# Designing a minibinder against a DUF3081 protein

The target is a DUF3081 domain-containing protein from Gammaproteobacteria.

Target sequence: MKNEIDSKFVLSVFEKMRQHGEKQEEKYVLGGLEAFTDFDGYTLFIEDALVKLRFGFHNQYDFEYAKEEHFEQFMKKMSAIDQNY

Starting minibinder: QKRKLTLENLTPSEMLLYQFIGDYAEEKYRKRGGSREEYREALKKDMREEFGDIYPLETIDSLVDLLFSQ

Modelled complex:
Amino acid sequence: MKNEIDSKFVLSVFEKMRQHGEKQEEKYVLGGLEAFTDFDGYTLFIEDALVKLRFGFHNQYDFEYAKEEHFEQFMKKMSAIDQNY
Amino acid sequence: QKRKLTLENLTPSEMLLYQFIGDYAEEKYRKRGGSREEYREALKKDMREEFGDIYPLETIDSLVDLLFSQ
Repeated sequence: MKNEIDSKFVLSVFEKMRQHGEKQEEKYVLGGLEAFTDFDGYTLFIEDALVKLRFGFHNQYDFEYAKEEHFEQFMKKMSAIDQNY
Repeated sequence: QKRKLTLENLTPSEMLLYQFIGDYAEEKYRKRGGSREEYREALKKDMREEFGDIYPLETIDSLVDLLFSQ
């Protein structure tokens, strides 16, 4: 996966999770991922058990993960949602 | 148009898009004293091209209109 993340890609995944996923309290669940925003809606979080993506505006983002394999699997889940929905 | 958009009734996804549109407009179309109507329509065209396959076009247009009402 590239070192840069495209805002359209992230927004596409999140909107598809909202439209097609299951809503659980304050988050959406689809394709092995969970997504939610902060209180005011300015920061998006997309996560699985091992990887957390925090996405803010001005193309600022941060990934937290221990192993590259975890990141690769996480990105496959993101891509699958974008491609299949 | 089925729903009138306000800052209070946006879905979380619409709010994120709204903020992106604002950032894009500021970065690319930061102008003072120019034709707001031409600018608004140019921004709608750009955002429809970028996001029209993800969000309804009416939603995109309404978010741009909301931005300009602020």

No binder here has been made or assayed, and every structure and outcome is a computed prediction.

## 1. What does L17F do to the starting binder?

Prediction: The change is computed to be strongly favorable, and this variant becomes the running best. In the binder's first helix, both Leu17 and Phe17 only graze target Leu11, while binder Leu16 loses its contact with that residue. The contacts do not explain the gain; the ring may improve packing within the binder.

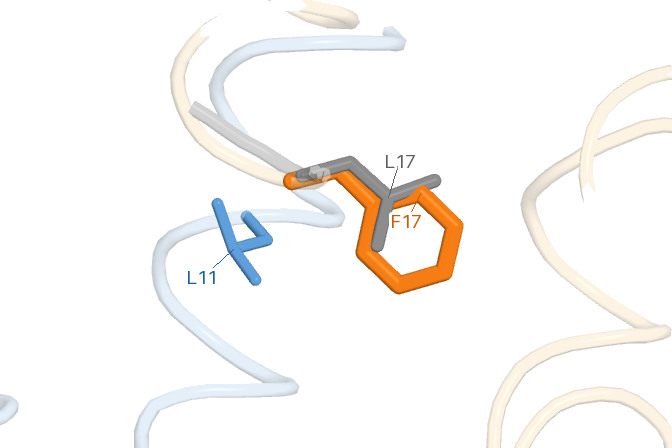
L17F beside target Leu11, with the old side chain in gray, the new one in orange and the target residue in blue. Only one of the repeated predictions is pictured each time, with dashes for its possible hydrogen bonds; the discussion ignores those that don't recur across predictions.

## 2. How do S13R and L16F fare together?

Prediction: The pair is predicted to destabilize the complex greatly and is dropped. Binder Ser13 hydrogen-bonds to target Glu15; Arg13 forms a salt bridge instead, but sits near the like charge of target Arg18. Binder Phe16 touches more of the target than Leu16 but leaves target Phe14, as does binder Pro12. Either change could be responsible.

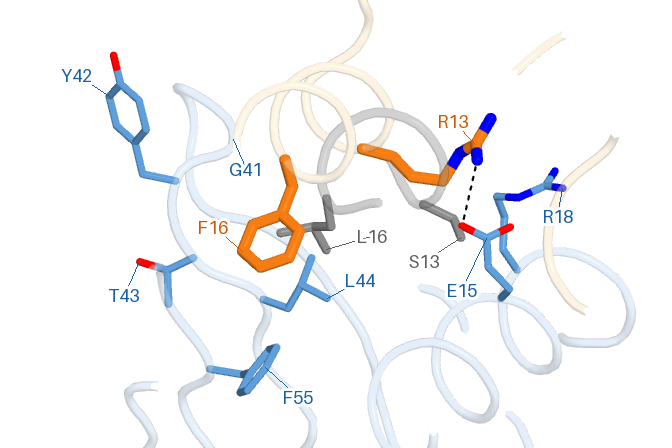
S13R and L16F with target Glu15, Arg18, Gly41 to Leu44, and Phe55.

## 3. What follows from M15S with Y55R?

Prediction: This variant is computed to be highly unfavorable and is set aside. In the running best, binder Met15 rests against target Gly41, and Tyr55, in a binder loop, against target Glu15. The variant cannot be placed reliably on the target, so lost packing at either site is only a possible cause.

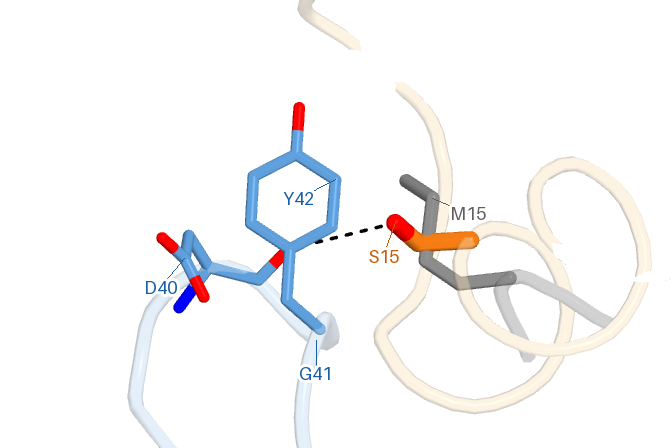
M15S near target Asp40, Gly41 and Tyr42.

## 4. What does L16F do alone?

Prediction: It is predicted to be strongly deleterious, so leucine stays. Binder Leu16, in the first helix, fits against target Phe14, Tyr42 and Leu44. Phe16 gives up target Phe14 and spreads to others, including Phe55 to Phe57, while binder Asp23 loses its hydrogen bond to the backbone of target His58. The rigid ring may gain its contacts by displacing the helix.

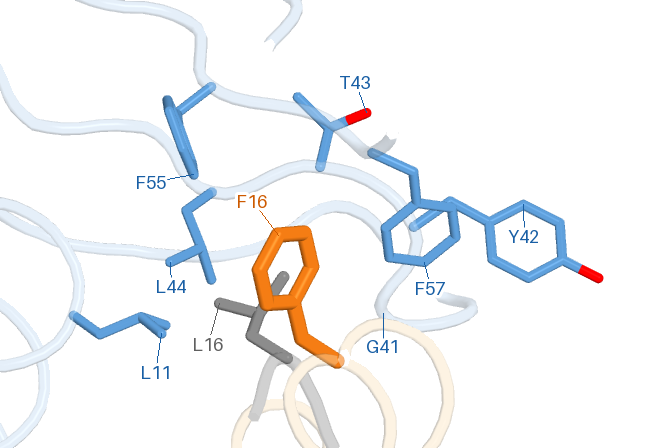
L16F among target Leu11, Tyr42, Leu44, Phe55 and Phe57.

## 5. How does the complex respond to E50Y?

Prediction: The change is predicted to be roughly neutral, and the running best keeps Glu50. This residue in the binder's second helix lies against target Lys8 and hydrogen-bonds to it through its own backbone. Tyr50 loses the packing but keeps the bond, which needs no particular side chain and may explain the tolerance.

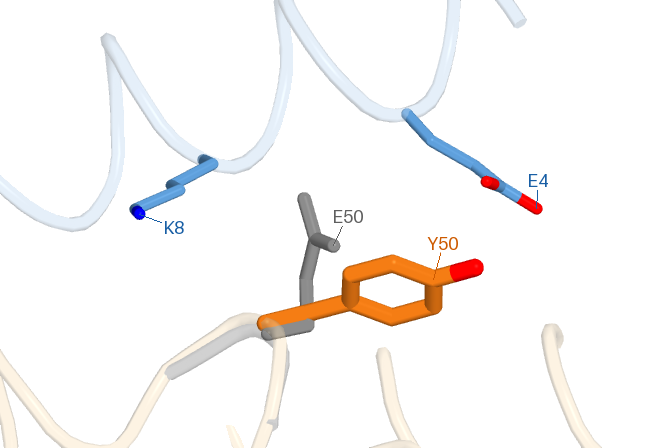
E50Y with target Glu4 and Lys8.

## 6. What is the effect of L16H?

Prediction: Histidine is computed to be unfavorable and is not kept. Binder His16 hydrogen-bonds to the backbone of target Tyr42 and reaches target Phe55 to Phe57, but lacks leucine's contact with target Phe14. Binder Pro12 also moves off Phe14, toward target Thr37 and Gly41. One new hydrogen bond apparently cannot repay the disturbed nonpolar packing.

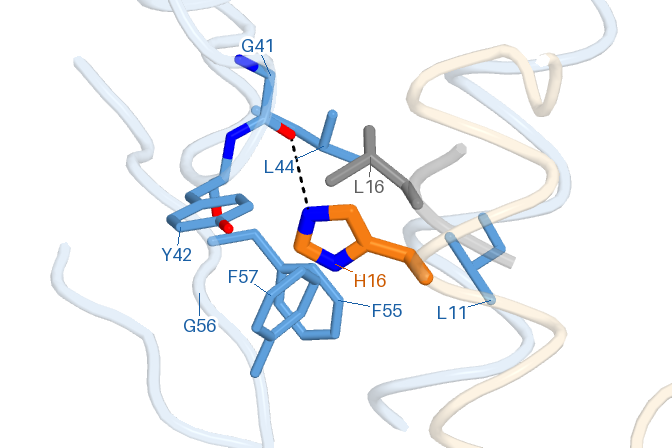
L16H among target Tyr42, Leu44 and Phe55 to Phe57.

## 7. What does S13R do alone?

Prediction: S13R is predicted to destabilize the complex severely, so serine stays. Binder Ser13 tucks against target Phe14 and Glu15 and hydrogen-bonds to the latter; with arginine, no dependable binding arrangement emerges. A long, positive side chain may be hard to accommodate so near target Arg18.

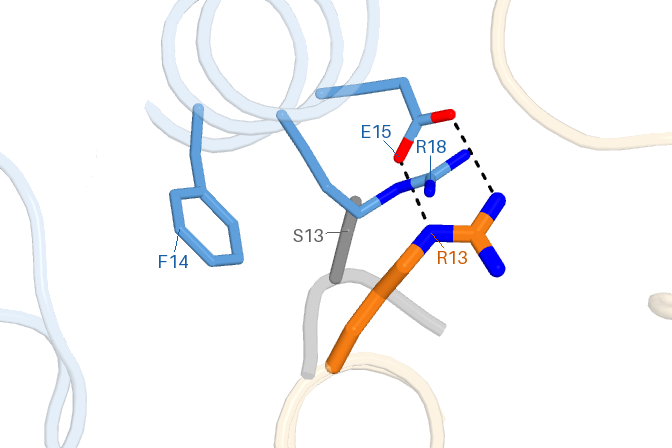
S13R with target Phe14, Glu15 and Arg18.

## 8. What happens with I54R?

Prediction: The result is computed to be very unfavorable, and the running best stands. Ile54, in the binder's second helix, lies across Lys8, Ser12 and Glu15 of a target helix. The variant's placement is uncertain. Although those target residues are polar, their carbon atoms probably offer a surface suited to a compact hydrophobic side chain.

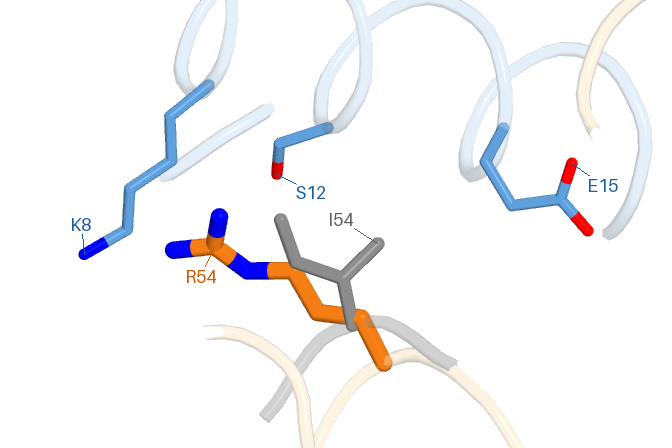
I54R facing target Lys8, Ser12 and Glu15.

## 9. What comes of pairing S13E with L16Y?

Prediction: Together they are predicted to be deleterious, and neither is kept. Binder Glu13 trades serine's hydrogen bond with target Glu15 for one with target Tyr28. Binder Tyr16 bonds to the backbone of target Gly56 but, like the other rings tried here, leaves target Phe14. That recurring loss may matter, though the two changes cannot be separated.

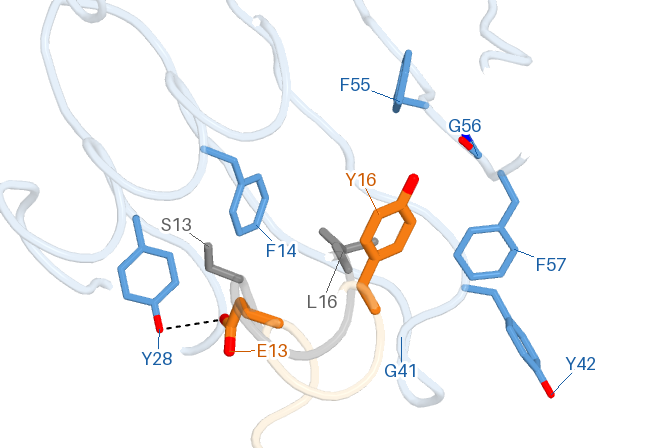
S13E and L16Y with target Phe14, Tyr28, Tyr42, Gly56 and Phe57.

## 10. How does a variant with F17M and I54N compare?

Prediction: It is computed to be far less favorable than the running best and is discarded. No trustworthy model of the complex results. The binder loses both the Phe17 ring near target Leu11 and the nonpolar Ile54 side chain that covers target Lys8, Ser12 and Glu15, and either loss could account for the outcome.

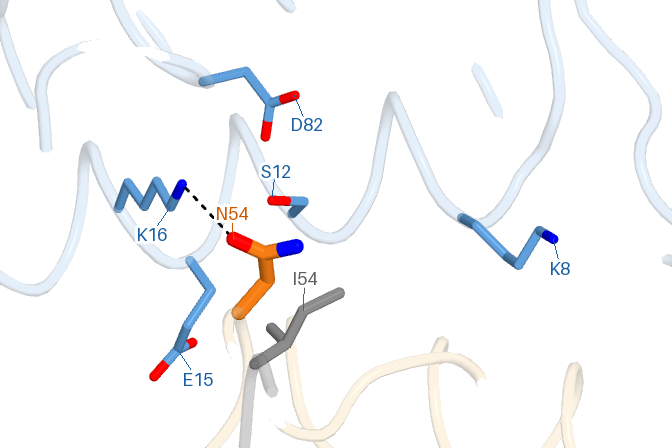
I54N with target Lys8, Ser12, Glu15, Lys16 and Asp82.

## 11. What difference does T11M make?

Prediction: This change is predicted to be highly deleterious, so threonine remains. Binder Thr11, in the loop just before the first helix, leans on target Arg18. Met11 finds no consistent partner, and binder Ser13 loses its packing against target Glu15. Threonine often caps the start of a helix, so it may also hold this segment in shape.

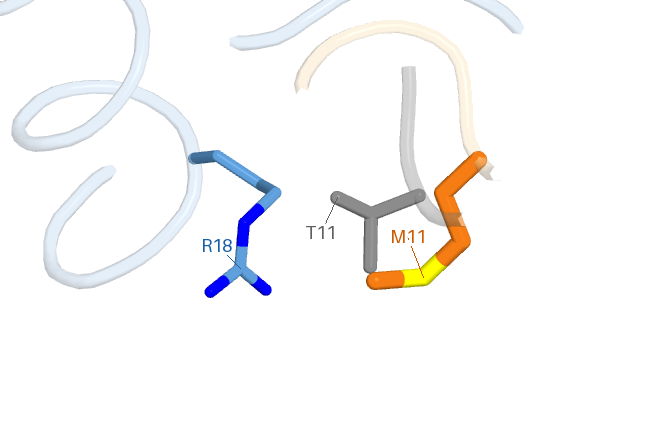
T11M beside target Arg18.

## 12. What do Q19N and Y55F do in combination?

Prediction: They are predicted to destabilize the complex, leaving the running best unchanged. In the binder's first helix, Asn19 keeps glutamine's contact with target Tyr42 and adds hydrogen bonds to the backbone of target Asp40 and Gly41. Binder Phe55 meets target Glu15 as tyrosine does, while binder Phe20 loses target Leu11. With several contacts gained, the setback has no clear explanation.

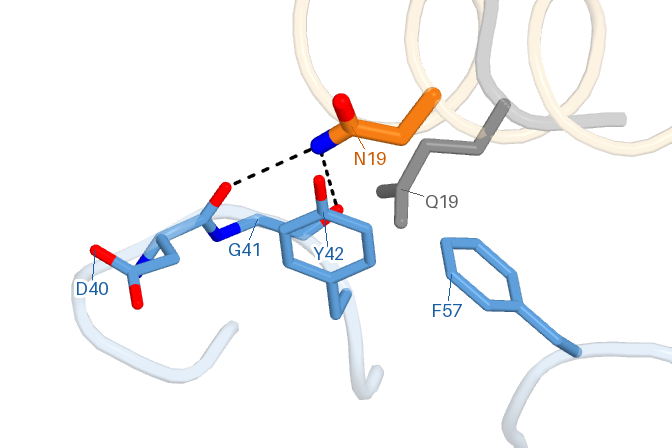
Q19N with target Asp40, Gly41, Tyr42 and Phe57.

## 13. What results from T11Y with E50Y?

Prediction: The combination is computed to be strongly unfavorable and is not adopted. Binder Thr11 and Glu50 contact target Arg18 and Lys8, respectively, but the variant's position is too uncertain to assign new contacts. Since E50Y alone is predicted to be about neutral, losing Thr11 is the likelier cause.

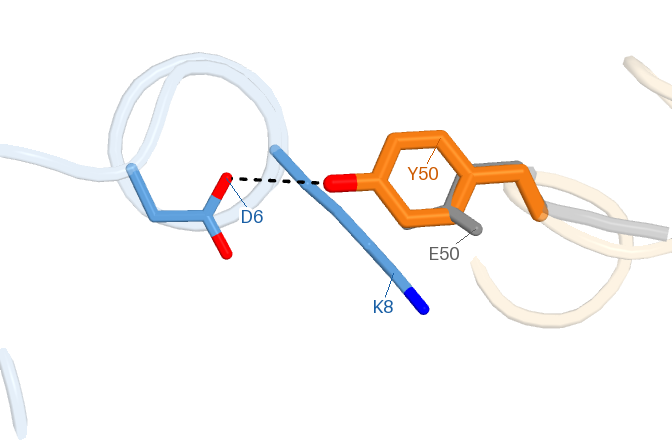
E50Y near target Asp6 and Lys8.

## 14. How does F17I fare?

Prediction: Isoleucine is predicted to destabilize the complex greatly, so binder Phe17 stays. The ring only brushes target Leu11, yet without it the binder has no reliable placement. Phenylalanine outperforms both leucine and isoleucine, suggesting that its size or flat shape supports the binder in a way that hydrophobicity alone cannot.

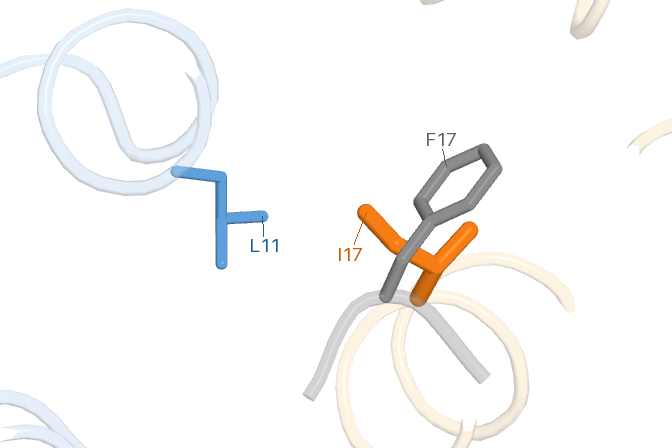
F17I beside target Leu11.

## 15. What is the outcome of F51H?

Prediction: The swap is predicted to be severely deleterious and is dropped. Phe51, in the binder's second helix, presses against target Lys8 and Leu11, whereas the histidine variant yields no convincing bound structure. A smaller, more polar ring is probably a poor partner for leucine and the hydrocarbon stem of lysine.

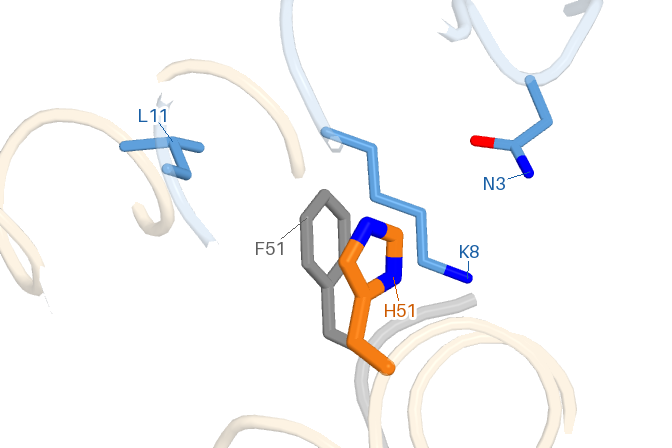
F51H with target Asn3, Lys8 and Leu11.

## 16. What happens when P12D accompanies Q19N?

Prediction: The pair is predicted to be beneficial, and both changes join L17F in the running best. At the start of the first helix, binder Asp12 keeps proline's contact with target Phe14 and adds a hydrogen bond to target Tyr28. Binder Asn19 retains target Tyr42 and again bonds to the backbone of target Asp40 and Gly41.

These bonds may outweigh the losses, which include binder Met15's contact with target Gly41 and binder Asp23's bond to the backbone of target His58. Neither change is tried alone, so the credit belongs to the pair.

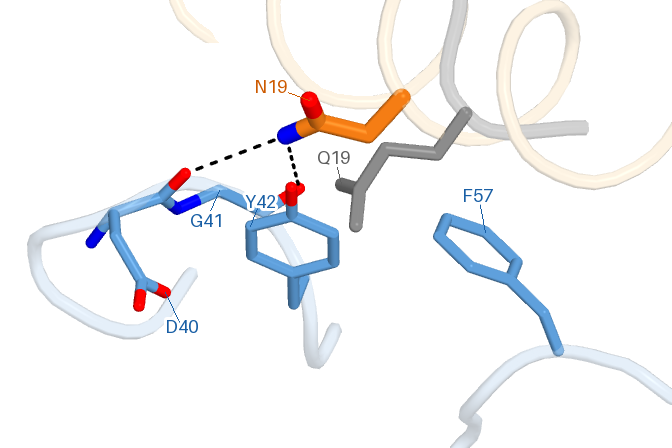
Q19N with target Asp40, Gly41, Tyr42 and Phe57.

## 17. How do E50D and I54A affect the complex?

Prediction: Their joint effect is computed to be very unfavorable, and neither is carried forward. Binder Asp50 preserves the backbone hydrogen bond to target Lys8. Binder Ala54 reaches only target Ser12, losing Lys8 and Glu15, and the salt bridge from binder Asp53 to Lys8 disappears. The lost packing suggests a cost from I54A, but E50D may contribute.

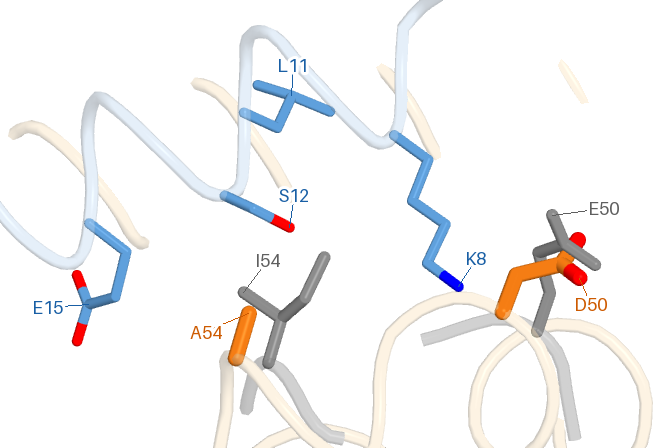
E50D and I54A with target Lys8, Leu11, Ser12 and Glu15.

## 18. What does F51D do?

Prediction: Aspartate is predicted to be deleterious, so binder Phe51 remains. Its packing against target Lys8 and Leu11 shrinks to a glancing contact between Asp51 and Lys8, while binder Ile54 picks up Leu11. An opposite charge near the lysine seems not to replace nonpolar packing. The contacts leave unclear why the penalty is milder than for histidine.

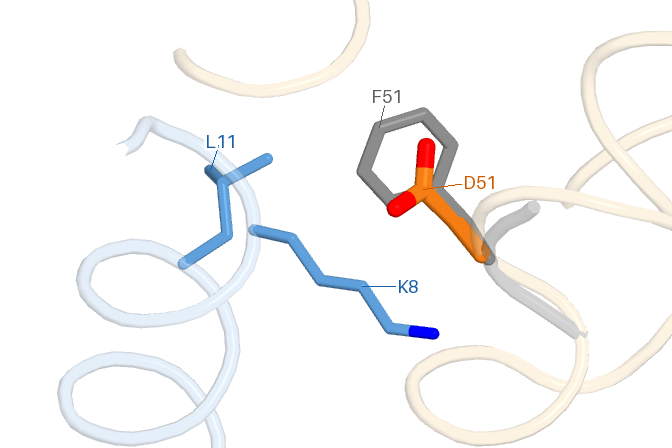
F51D with target Lys8 and Leu11.

## Which design is best overall?

The variant carrying P12D, L17F and Q19N is computed to be far more favorable than the start, and its interface is modelled with confidence.

Final minibinder: QKRKLTLENLTDSEMLFYNFIGDYAEEKYRKRGGSREEYREALKKDMREEFGDIYPLETIDSLVDLLFSQ

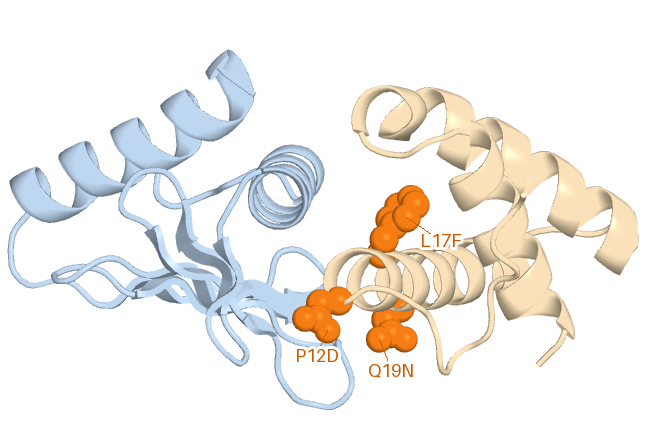
The final complex, with the target in pale blue, the binder in pale orange and the side chains that differ from the start as orange spheres.

## What does this target want from a binder?

The predictions favor a hydrophobic center on two binder helices. On the first, Leu16 meets target Leu11, Phe14, Tyr42, Leu44 and Phe57, and binder Phe20 meets target Ser7, Leu11 and Phe57. Phenylalanine is preferred at binder position 17 despite scant target contact. On the second, binder Phe51 and Ile54 supply nonpolar bulk against the target helix from Lys8 to Glu15.

Around that center, the predictions favor short polar side chains on the binder: Thr11 against target Arg18, Ser13 bonding to target Glu15 and, as a pair, Asp12 and Asn19 bonding to target Tyr28 and the backbone of target Asp40 and Gly41. Binder Asp23 and Asp53 engage target His58 and Lys8, respectively, though neither is varied. Binder position 50 bonds through its backbone and tolerates tyrosine.

On the binder, the predictions argue against rings at position 16, arginine at 13, bulky replacements for Thr11, and polar or small residues at 51 and 54. They also caution against judging a change by added contacts, since several variants touch new target residues and are still computed to be unfavorable.